A phenylalanine on a helix is the landmark of this site on the DUF2087 domain-containing protein from Unaquatrovirus, with other aromatic rings and several charged side chains around it. The binder is a 126-residue nanobody whose three variable loops, CDR1, CDR2 and CDR3, all reach the target.

Target: MYQNKIYRVTFLIKQLLEFRVIKKSDWEVFDMSPEMDNKTIMRDIAEIKRLMKDIYGYELVYNRNENHYELR

Starting design: QVQLQESGGGLVQAGGSLRLSCAASGNISSFFYVGWYRQAPGKERELVASIPFGDFTFYADSVKGRFTISRDNAKNTVYLQMNSLKPEDTAVYYCAARVRLRGRRPPRPRYPEEYWGQGTQVTVSS

In silico complex, binder last:
């Protein structure tokens, strides 16, 4: 199984910039489906949050009602 | 508002080849993400190949070097060329896509809609 972090994070950022939303299930796009490693997902979210703020000034926040992360 | 239709499945002997197609119709402007999945009887559905962005292609280890995913953006169609087929490749193959829709887009967060085809059977005999 190919688990390249650069390609994973690039896809997630691409979706986030276009649609403003990502969900934890989006990590399954890169064949993470049988192993839902929450530690990796939360680490990735923290890094993406920092990049969105530092590069674009966007805030990545969790929407509890929709159960997803969104850019504000 | 978007339909995906798979074709190209069938019965083939081990070592043979098949080419699957997935044509998108309806209110589609372009693919954002597209991939091929398969499900064998009694097993969970698994990713086979995808084009997550640009011309980058992603393959499951079990099919690397044998399968090739490609797309024709003008036709909103995705292909899976399957070579050196094995009995273990026997499954129903599905295409799935997240798409960009035609028309005005509101400037608010919205999760991209995901569409699935009905599936096409591939059977590889020994």
């Amino acid at each position: 199984m190919y688990q390249n972090k650069i390609y994973r994070v690039t896809f997630l950022i691409k979706q986030l910039l276009e649609f403003r939303v990502i969900k934890k299930s989006d990590w399954e796009v890169f064949d993470m489906s049988p192993e839902m490693d929450n530690k990796t997902i939360m680490r990735d979210i923290a890094e993406i949050k920092r990049l969105m703020k530092d590069i674009y000034g966007y805030e990545l926040v969790y929407n509890r009602n929709e159960n997803h992360y969104e850019l504000r | 508002q978007v339909q995906l239709q798979e074709s190209g499945g069938g019965l083939v002997q081990a070592g043979g080849s098949l080419r699957l197609s997935c044509a998108a119709s309806g209110n589609i402007s372009s693919f954002f993400y597209v991939g091929w999945y398969r499900q064998a009887p009694g097993k969970e559905r698994e990713l086979v190949a995808s084009i997550p962005f640009g011309d980058f292609t992603f393959y499951a280890d079990s099919v690397k070097g044998r399968f090739t995913i490609s797309r024709d953006n003008a036709k909103n169609t995705v292909y899976l060329q399957m070579n050196s087929l094995k009995p273990e490749d026997t499954a129903v193959y599905y295409c799935a896509a997240r798409v960009r829709l035609r028309g005005r887009r509101p400037p608010r967060p919205r999760y991209p809609e995901e569409y699935w085809g009905q599936g096409t059977q591939v059977t590889v005999s020994s």

Nothing here is measured in a lab: structures are modelled, and each effect is judged from the computed interface. Residues are numbered sequentially along each chain, with no antibody scheme. All edits are in the binder, and each trial is made on and compared with the template, the best design so far.

Trial 1. Is the pair F53V and Y111V deleterious to binding?

Result: Yes, severely, the prediction says. In the template, CDR2's Phe53 lies against the target's Tyr7, Thr10, Lys14 and landmark Phe11. CDR3's Tyr111 rests on the target's Val21, Lys23 and Asp26 and hydrogen-bonds to that aspartate. Valine is probably too short to replace these rings, but the variant has no reliable pose, and neither edit can be singled out. The template stays.

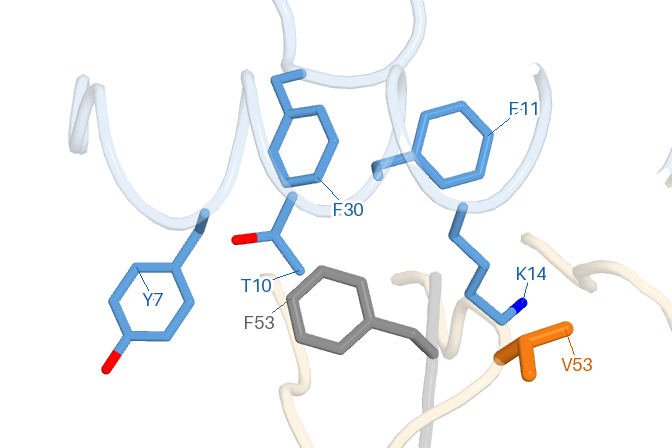
F53V, laid onto the template's pose near Tyr7, Thr10, Phe11 and Lys14, with the old side chain gray, the new one orange and target residues blue. The close-ups each come from a single predicted structure, whose polar contacts are dashed; the text counts only contacts that most of the models share.

Trial 2. Imagine a binder that differs from the template only by Y33F and F56Y. How would its affinity compare?

Result: Predicted affinity is roughly unchanged. One ring loses a hydroxyl and the other gains one. Residue 33, in CDR1, still touches the target's Phe11 and Val29, and residue 56, in CDR2, still meets its Tyr7, suggesting that the rings do the work. The binder's Arg105 loses a hydrogen bond to the backbone of the target's Glu18, without evident net cost. Neither edit is kept.

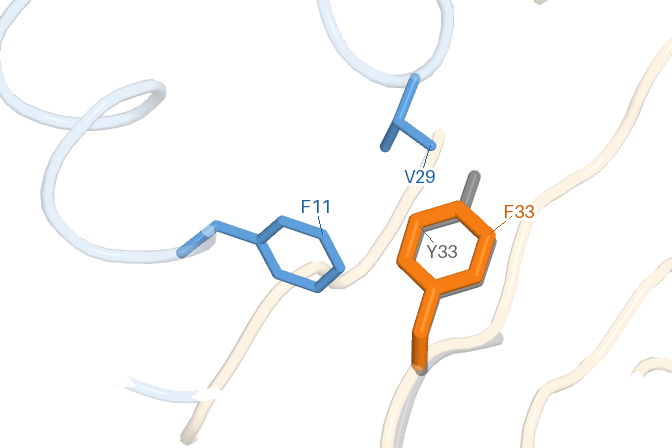
Y33F beside the target's Phe11 and Val29.

Trial 3. Would F32V with F56I strengthen the binder's grip?

Result: No, the modelled grip weakens. CDR1's Phe32 normally nestles among the target's Phe11, Lys14, Gln15, Glu18 and Phe19, while Phe56 covers its Tyr7. The branched replacements remain hydrophobic but lack broad, flat faces, which may be why no convincing pose emerges. The pair is dropped.

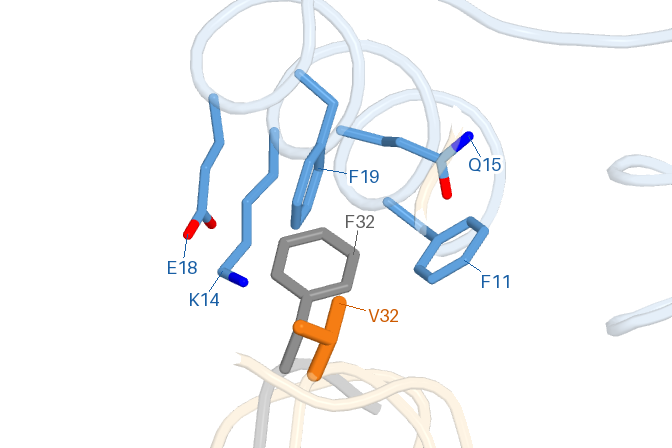
F32V among the target's Phe11, Lys14, Gln15, Glu18 and Phe19.

Trial 4. How does binding shift, if at all, with R100Y and Y111W?

Result: It shifts far downward in the prediction. CDR3's Arg100 forms a salt bridge with the target's Glu18, though it also sits near the like-charged Lys14. Tyrosine cannot supply that bridge, and tryptophan at 111 is bulkier and lacks the hydroxyl suited to the target's Asp26. With the pose uncertain, either could be responsible. The template stands.

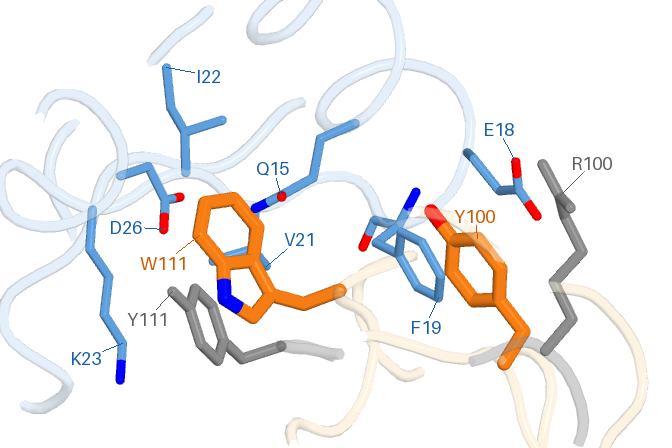
Y111W and R100Y, laid onto the template's pose near the target's Glu18, Val21, Lys23 and Asp26.

Trial 5. Do F58L and R108P render the binder less effective?

Result: No, it is predicted to be more effective. In CDR2, Phe58 touches the target's Phe30, whereas Leu58 reaches both Phe30 and Tyr7. In CDR3, Arg108 has no consistent partner, whereas Pro108 settles against the target's Phe19 and Arg20. Proline may also stiffen the loop and remove a positive charge near Arg20. Arg105's bond to the target's Glu18 backbone disappears. The credit cannot be divided, and both edits enter the template.

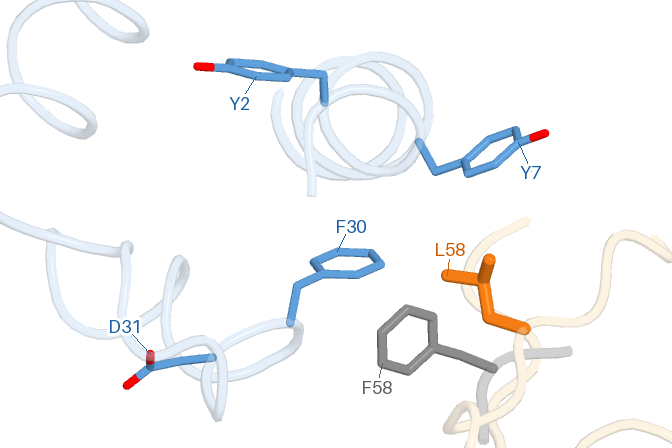
F58L with the target's Tyr7 and Phe30.

Trial 6. Weaker or stronger: the binder with R98Y and P109E?

Result: Much weaker, by prediction. CDR3's Arg98 pairs with the target's Asp26 and hydrogen-bonds to its Gln15, and Pro109 leans on the target's Arg20 and Glu70. Tyrosine gives up the charge pair, while glutamate frees the backbone and could be repelled by Glu70. These are inferences, since the variant has no trustworthy pose. Both edits are discarded.

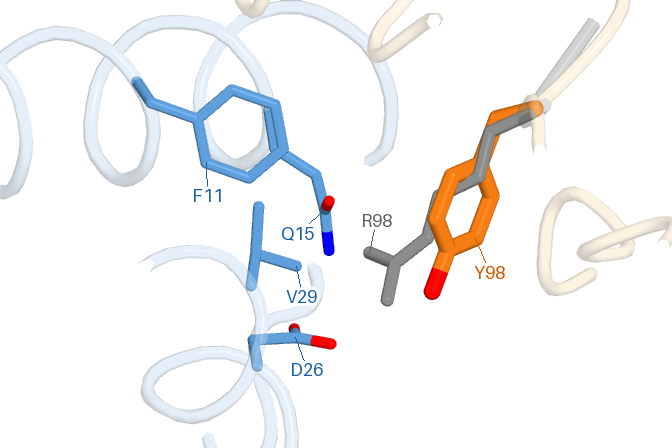
R98Y, laid onto the template's pose near the target's Gln15 and Asp26.

Trial 7. Is combining F32Y with R100D deleterious to binding?

Result: Yes, the model finds it deleterious. Tyr32 brings a hydroxyl into the closely surrounded spot by the target's Phe11 and Phe19. Asp100 replaces the positive partner of the target's Glu18 with a negative charge, which plausibly repels it. No dependable pose shows which matters more, and the template is unchanged.

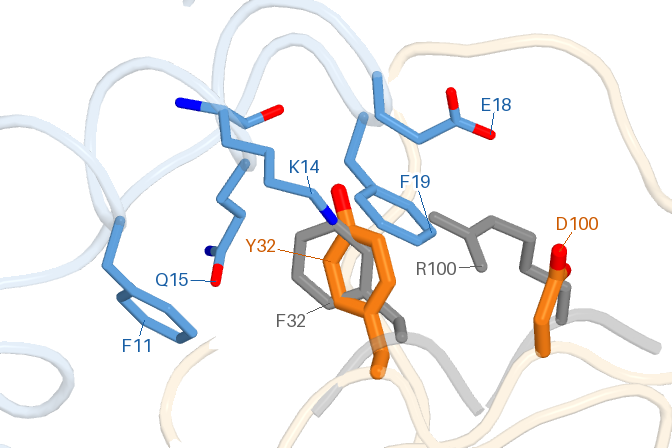
F32Y and R100D near the target's Phe11, Lys14, Glu18 and Phe19.

Trial 8. Picture the template with only R100L and P112Y changed. How would its affinity compare?

Result: Expected affinity is far lower. Leucine cannot form Arg100's salt bridge to the target's Glu18. CDR3's Pro112 fits against the target's Gln15 and Phe19, where a tyrosine might both crowd the surface and loosen the loop. The model cannot place this variant with confidence, and it is set aside.

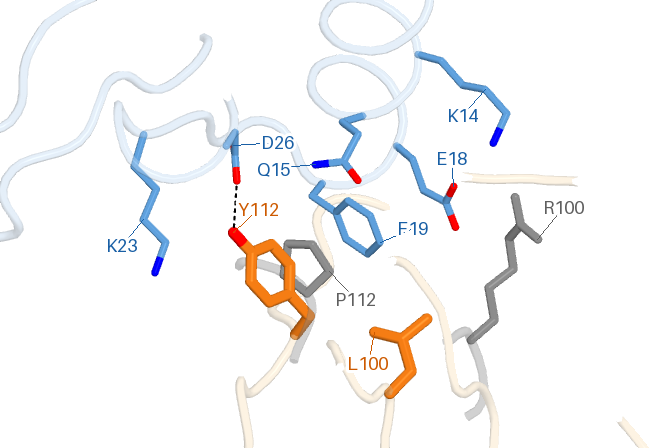
P112Y and R100L near the target's Gln15, Glu18 and Phe19.

Trial 9. Would Y111D with P112T tighten the binder's hold?

Result: No, the predicted hold weakens greatly. Asp111 removes the ring lying over the target's Val21 and Lys23 and would put a negative charge near its Asp26. Thr112 gives up the rigid proline beside the target's Phe19. Disturbing these neighbors together may unseat CDR3, although no firm pose confirms it. Neither is carried forward.

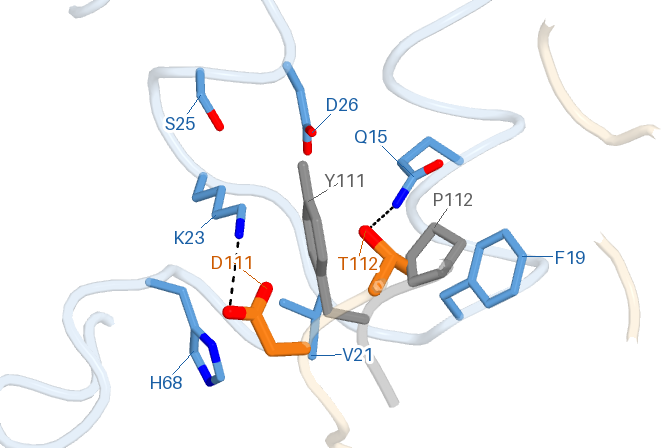
Y111D and P112T near the target's Phe19, Val21, Lys23 and Asp26.

Trial 10. Can you tell how binding shifts, if at all, with R98K?

Result: It shifts sharply upward in the model. Lys98 keeps the salt bridge to the target's Asp26 but lacks arginine's hydrogen bond to Gln15 here, so the contacts alone do not explain the gain. Perhaps lysine's smaller tip delivers the same charge with less crowding. R98K joins the template.

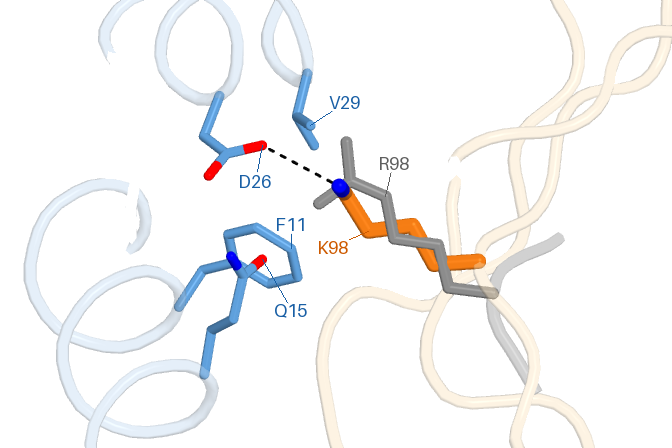
R98K with the target's Phe11, Gln15, Asp26 and Val29.

Trial 11. Does P52L make the binder less effective?

Result: Yes, far less effective, as computed. CDR2's Pro52 touches the target's Phe30. Leu52 adds Phe11, and the binder's Lys98 gains a hydrogen bond to Gln15. However, the binder's Tyr33 and framework Tyr37 lose the hydrogen bonds they make in this template to the target's Val29 backbone, and Leu58 leaves the target's Tyr7. The larger side chain seems to displace its neighbors. Proline stays.

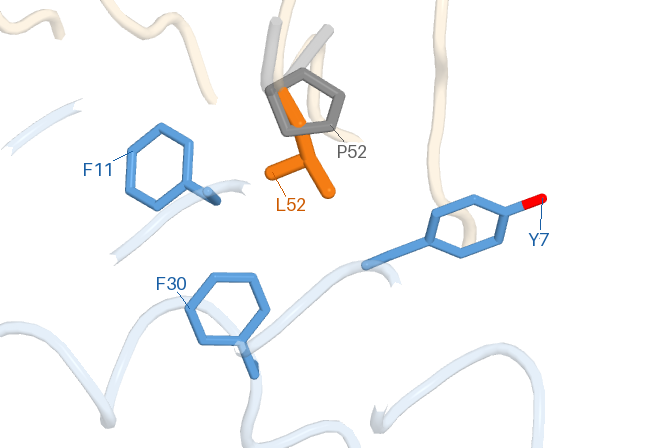
P52L with the target's Tyr7, Phe11 and Phe30.

Trial 12. Weaker or stronger: the binder with F32Y alone?

Result: Far weaker, the model predicts. Tyr32 keeps most of Phe32's contacts and adds hydrogen bonds to the target's Lys14 and the backbone of its Gln15. Yet it no longer rests on Glu18, and the binder's Tyr33 loses its bond to the target's Val29 backbone. Accommodating the hydroxyl may shift CDR1, costing more than the new bonds repay. Phe32 is retained.

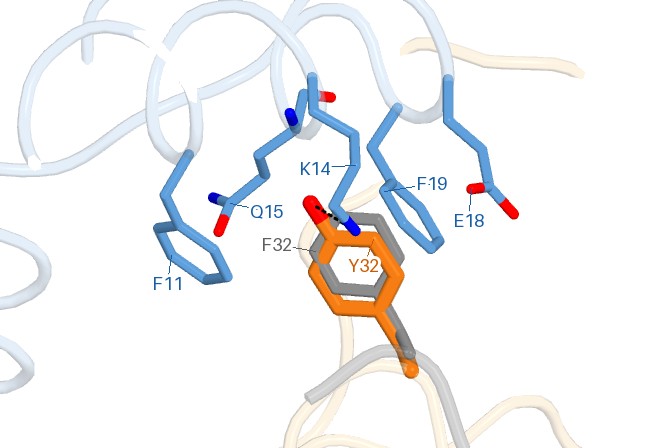
F32Y among the target's Phe11, Lys14, Gln15, Glu18 and Phe19.

Trial 13. Are Y33R and R100Y together deleterious to binding?

Result: Yes, heavily so in the prediction. Arg33 would put a charge where a ring covers the target's hydrophobic Phe11 and Val29, while Tyr100 removes the charge facing its Glu18. Both look like chemical mismatches, but the variant yields no credible pose to inspect. The template is kept.

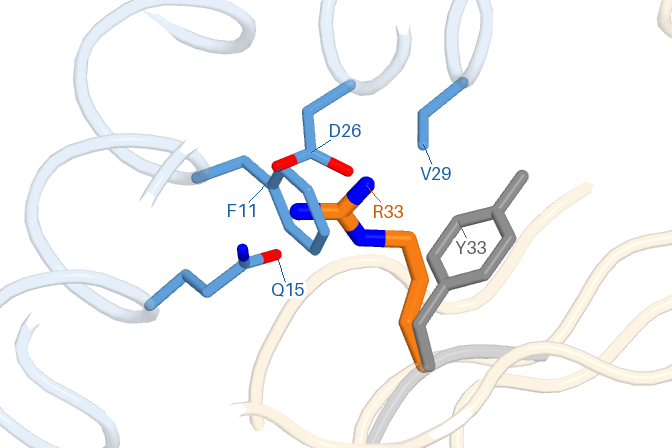
Y33R, laid onto the template's pose near the target's Phe11 and Val29.

Trial 14. Suppose the template carries Y33K and R110K. How would its affinity compare?

Result: Modelled affinity is much lower. Lysine at 33 again trades a ring for a charge beside the target's Phe11 and Val29. CDR3's Arg110 touches the target's Phe19 and shares a backbone-to-backbone hydrogen bond with it, which lysine could in principle preserve. That makes Y33K the likelier cause, though it is not isolated and the pose is unresolved. Neither edit is adopted.

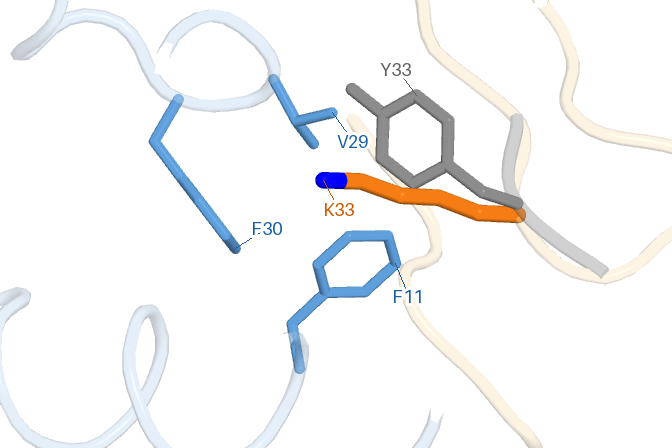
Y33K, laid onto the template's pose near the target's Phe11, Val29 and Phe30.

Trial 15. Would F56R with P109I strengthen the grip on the target?

Result: No, the computed grip is far weaker. Arg56 removes the aromatic partner of the target's Tyr7. Ile109 is uncharged but lacks the backbone constraint of the proline beside the target's Arg20 and Glu70. Both substitutions at 109 accompany large losses, hinting that loop shape matters, but each has a companion edit and neither gives a reliable pose. The template stays.

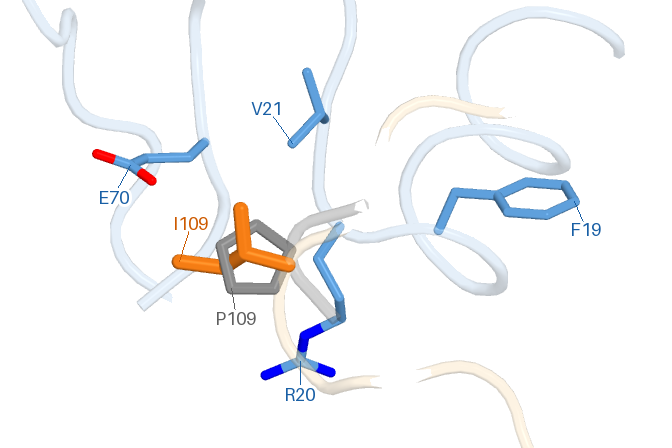
P109I near the target's Phe19, Arg20, Val21 and Glu70.

Trial 16. Which way does binding shift, if at all, with Y111E?

Result: It is predicted to shift downward. Glu111 gains a salt bridge with the target's Lys23 and a hydrogen bond to its His68, and the binder's Lys98 picks up Gln15. Gone are tyrosine's contact with the target's Val21 and its packing and hydrogen bond with Asp26. The new polar links apparently cannot make up for that fit. Tyr111 remains.

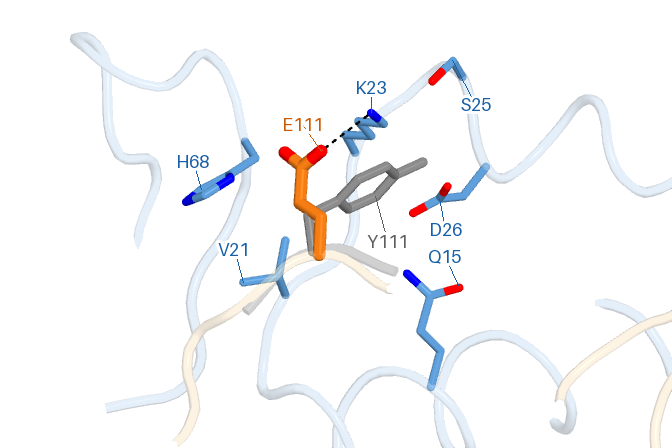
Y111E with the target's Val21, Lys23, Asp26 and His68.

Trial 17. Do Y33F and E114L leave the binder less effective?

Result: No, the prediction makes it more effective. Phe33 stays on the target's Phe11 and Val29 but gives up the hydrogen bond to Val29's backbone. In CDR3, Glu114 only grazes Val29, and Leu114 has no lasting target contact. Elsewhere, the binder's Tyr37 gains contact with the target's Met32, and Lys98 bonds to Gln15. Removing an acid near the target's Asp26 side of the site might help, but neither edit is isolated, and Y33F was part of a neutral pair in trial 2. Both enter the template.

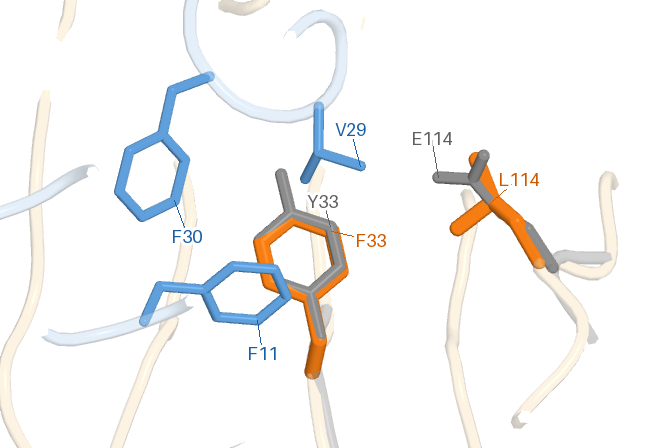
Y33F and E114L near the target's Phe11, Val29 and Phe30.

Trial 18. Weaker or stronger: the binder with S50A and R100W?

Result: Considerably weaker, as modelled. CDR2's Ser50 just brushes the target's Phe30, and Ala50 makes no regular contact. Trp100 lies against the target's Glu18 and Phe19 but cannot form the salt bridge. The binder's Phe32 also loses Glu18, and Arg110 loses its backbone bond to Phe19. The bulky ring probably disrupts this corner, though S50A may contribute. The pair is dropped.

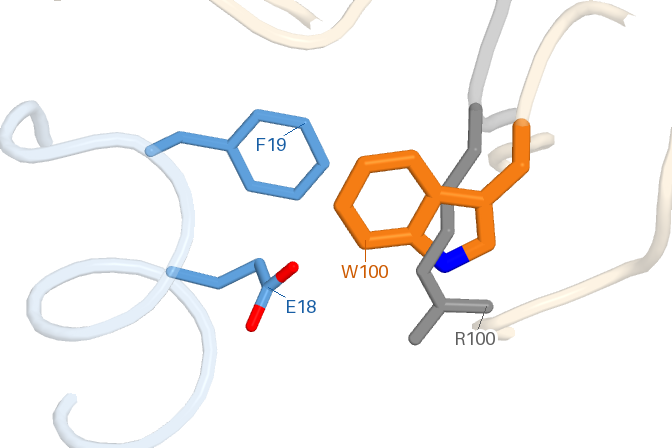
R100W beside the target's Glu18 and Phe19.

Trial 19. Is F32Q together with K98H deleterious to binding?

Result: Yes, the predicted loss is large. Gln32 replaces the ring between the target's Phe11 and Phe19 with a polar amide. Lys98 in this template touches the target's Phe11, bonds to Gln15 and pairs with Asp26, a role that the shorter, mostly neutral histidine is unlikely to fill. No secure pose emerges, and the template stands.

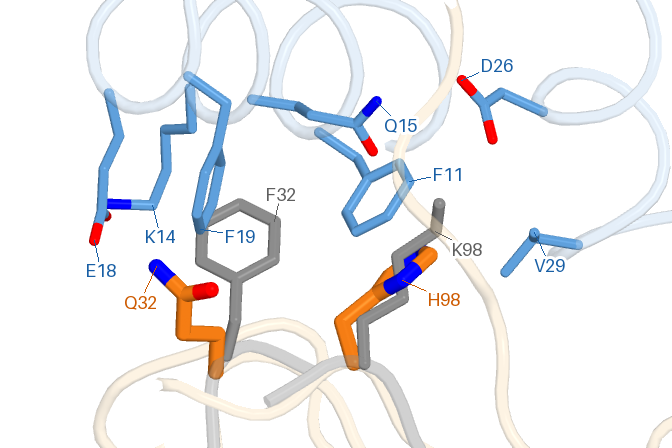
F32Q and K98H, laid onto the template's pose near the target's Phe11, Gln15, Phe19 and Asp26.

The best design overall comes from trial 17 and carries Y33F, F58L, R98K, R108P and E114L. Its interface is modelled with confidence, and its predicted binding is far better than the starting design's.

Final design: QVQLQESGGGLVQAGGSLRLSCAASGNISSFFFVGWYRQAPGKERELVASIPFGDFTLYADSVKGRFTISRDNAKNTVYLQMNSLKPEDTAVYYCAAKVRLRGRRPPPPRYPELYWGQGTQVTVSS

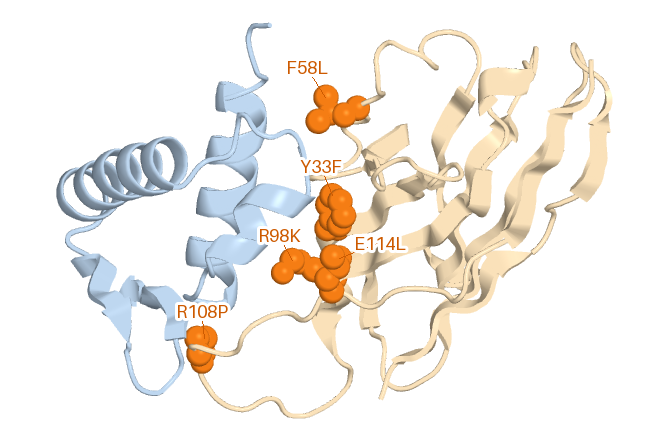
The final complex, with the target pale blue, the binder pale orange and side chains that differ from the start shown as orange spheres.

For this target, the predictions favor a closely fitted hydrophobic cover over its Tyr7, Phe11, Phe19, Val29 and Phe30. On the binder, that means phenylalanine at 32, aromatic rings at 33, 53 and 56, proline at 52 and leucine at 58. Framework Tyr37, Arg45 and Leu47 extend the contact over the target's Val29, Phe30 and Met32.

They also favor positive partners for the target's acids: lysine at binder position 98 for Asp26, the clearest single gain, and arginine at 100 for Glu18. Further along CDR3, Tyr111 suits the target's Val21, Lys23 and Asp26, while prolines at 108, 109 and 112 and the backbone of Arg110 follow its surface around Phe19 and Arg20. The preferences at 32, 52, 98 and 111 rest on single edits; the others come from pairs or from contacts alone and are less certain.

The predictions argue against a hydroxyl at 32, leucine's bulk at 52 and an acid at 111, and more tentatively against a positive charge at 33 or the loss of one at 98 or 100. Here, an added contact tends not to pay when it costs an existing close fit.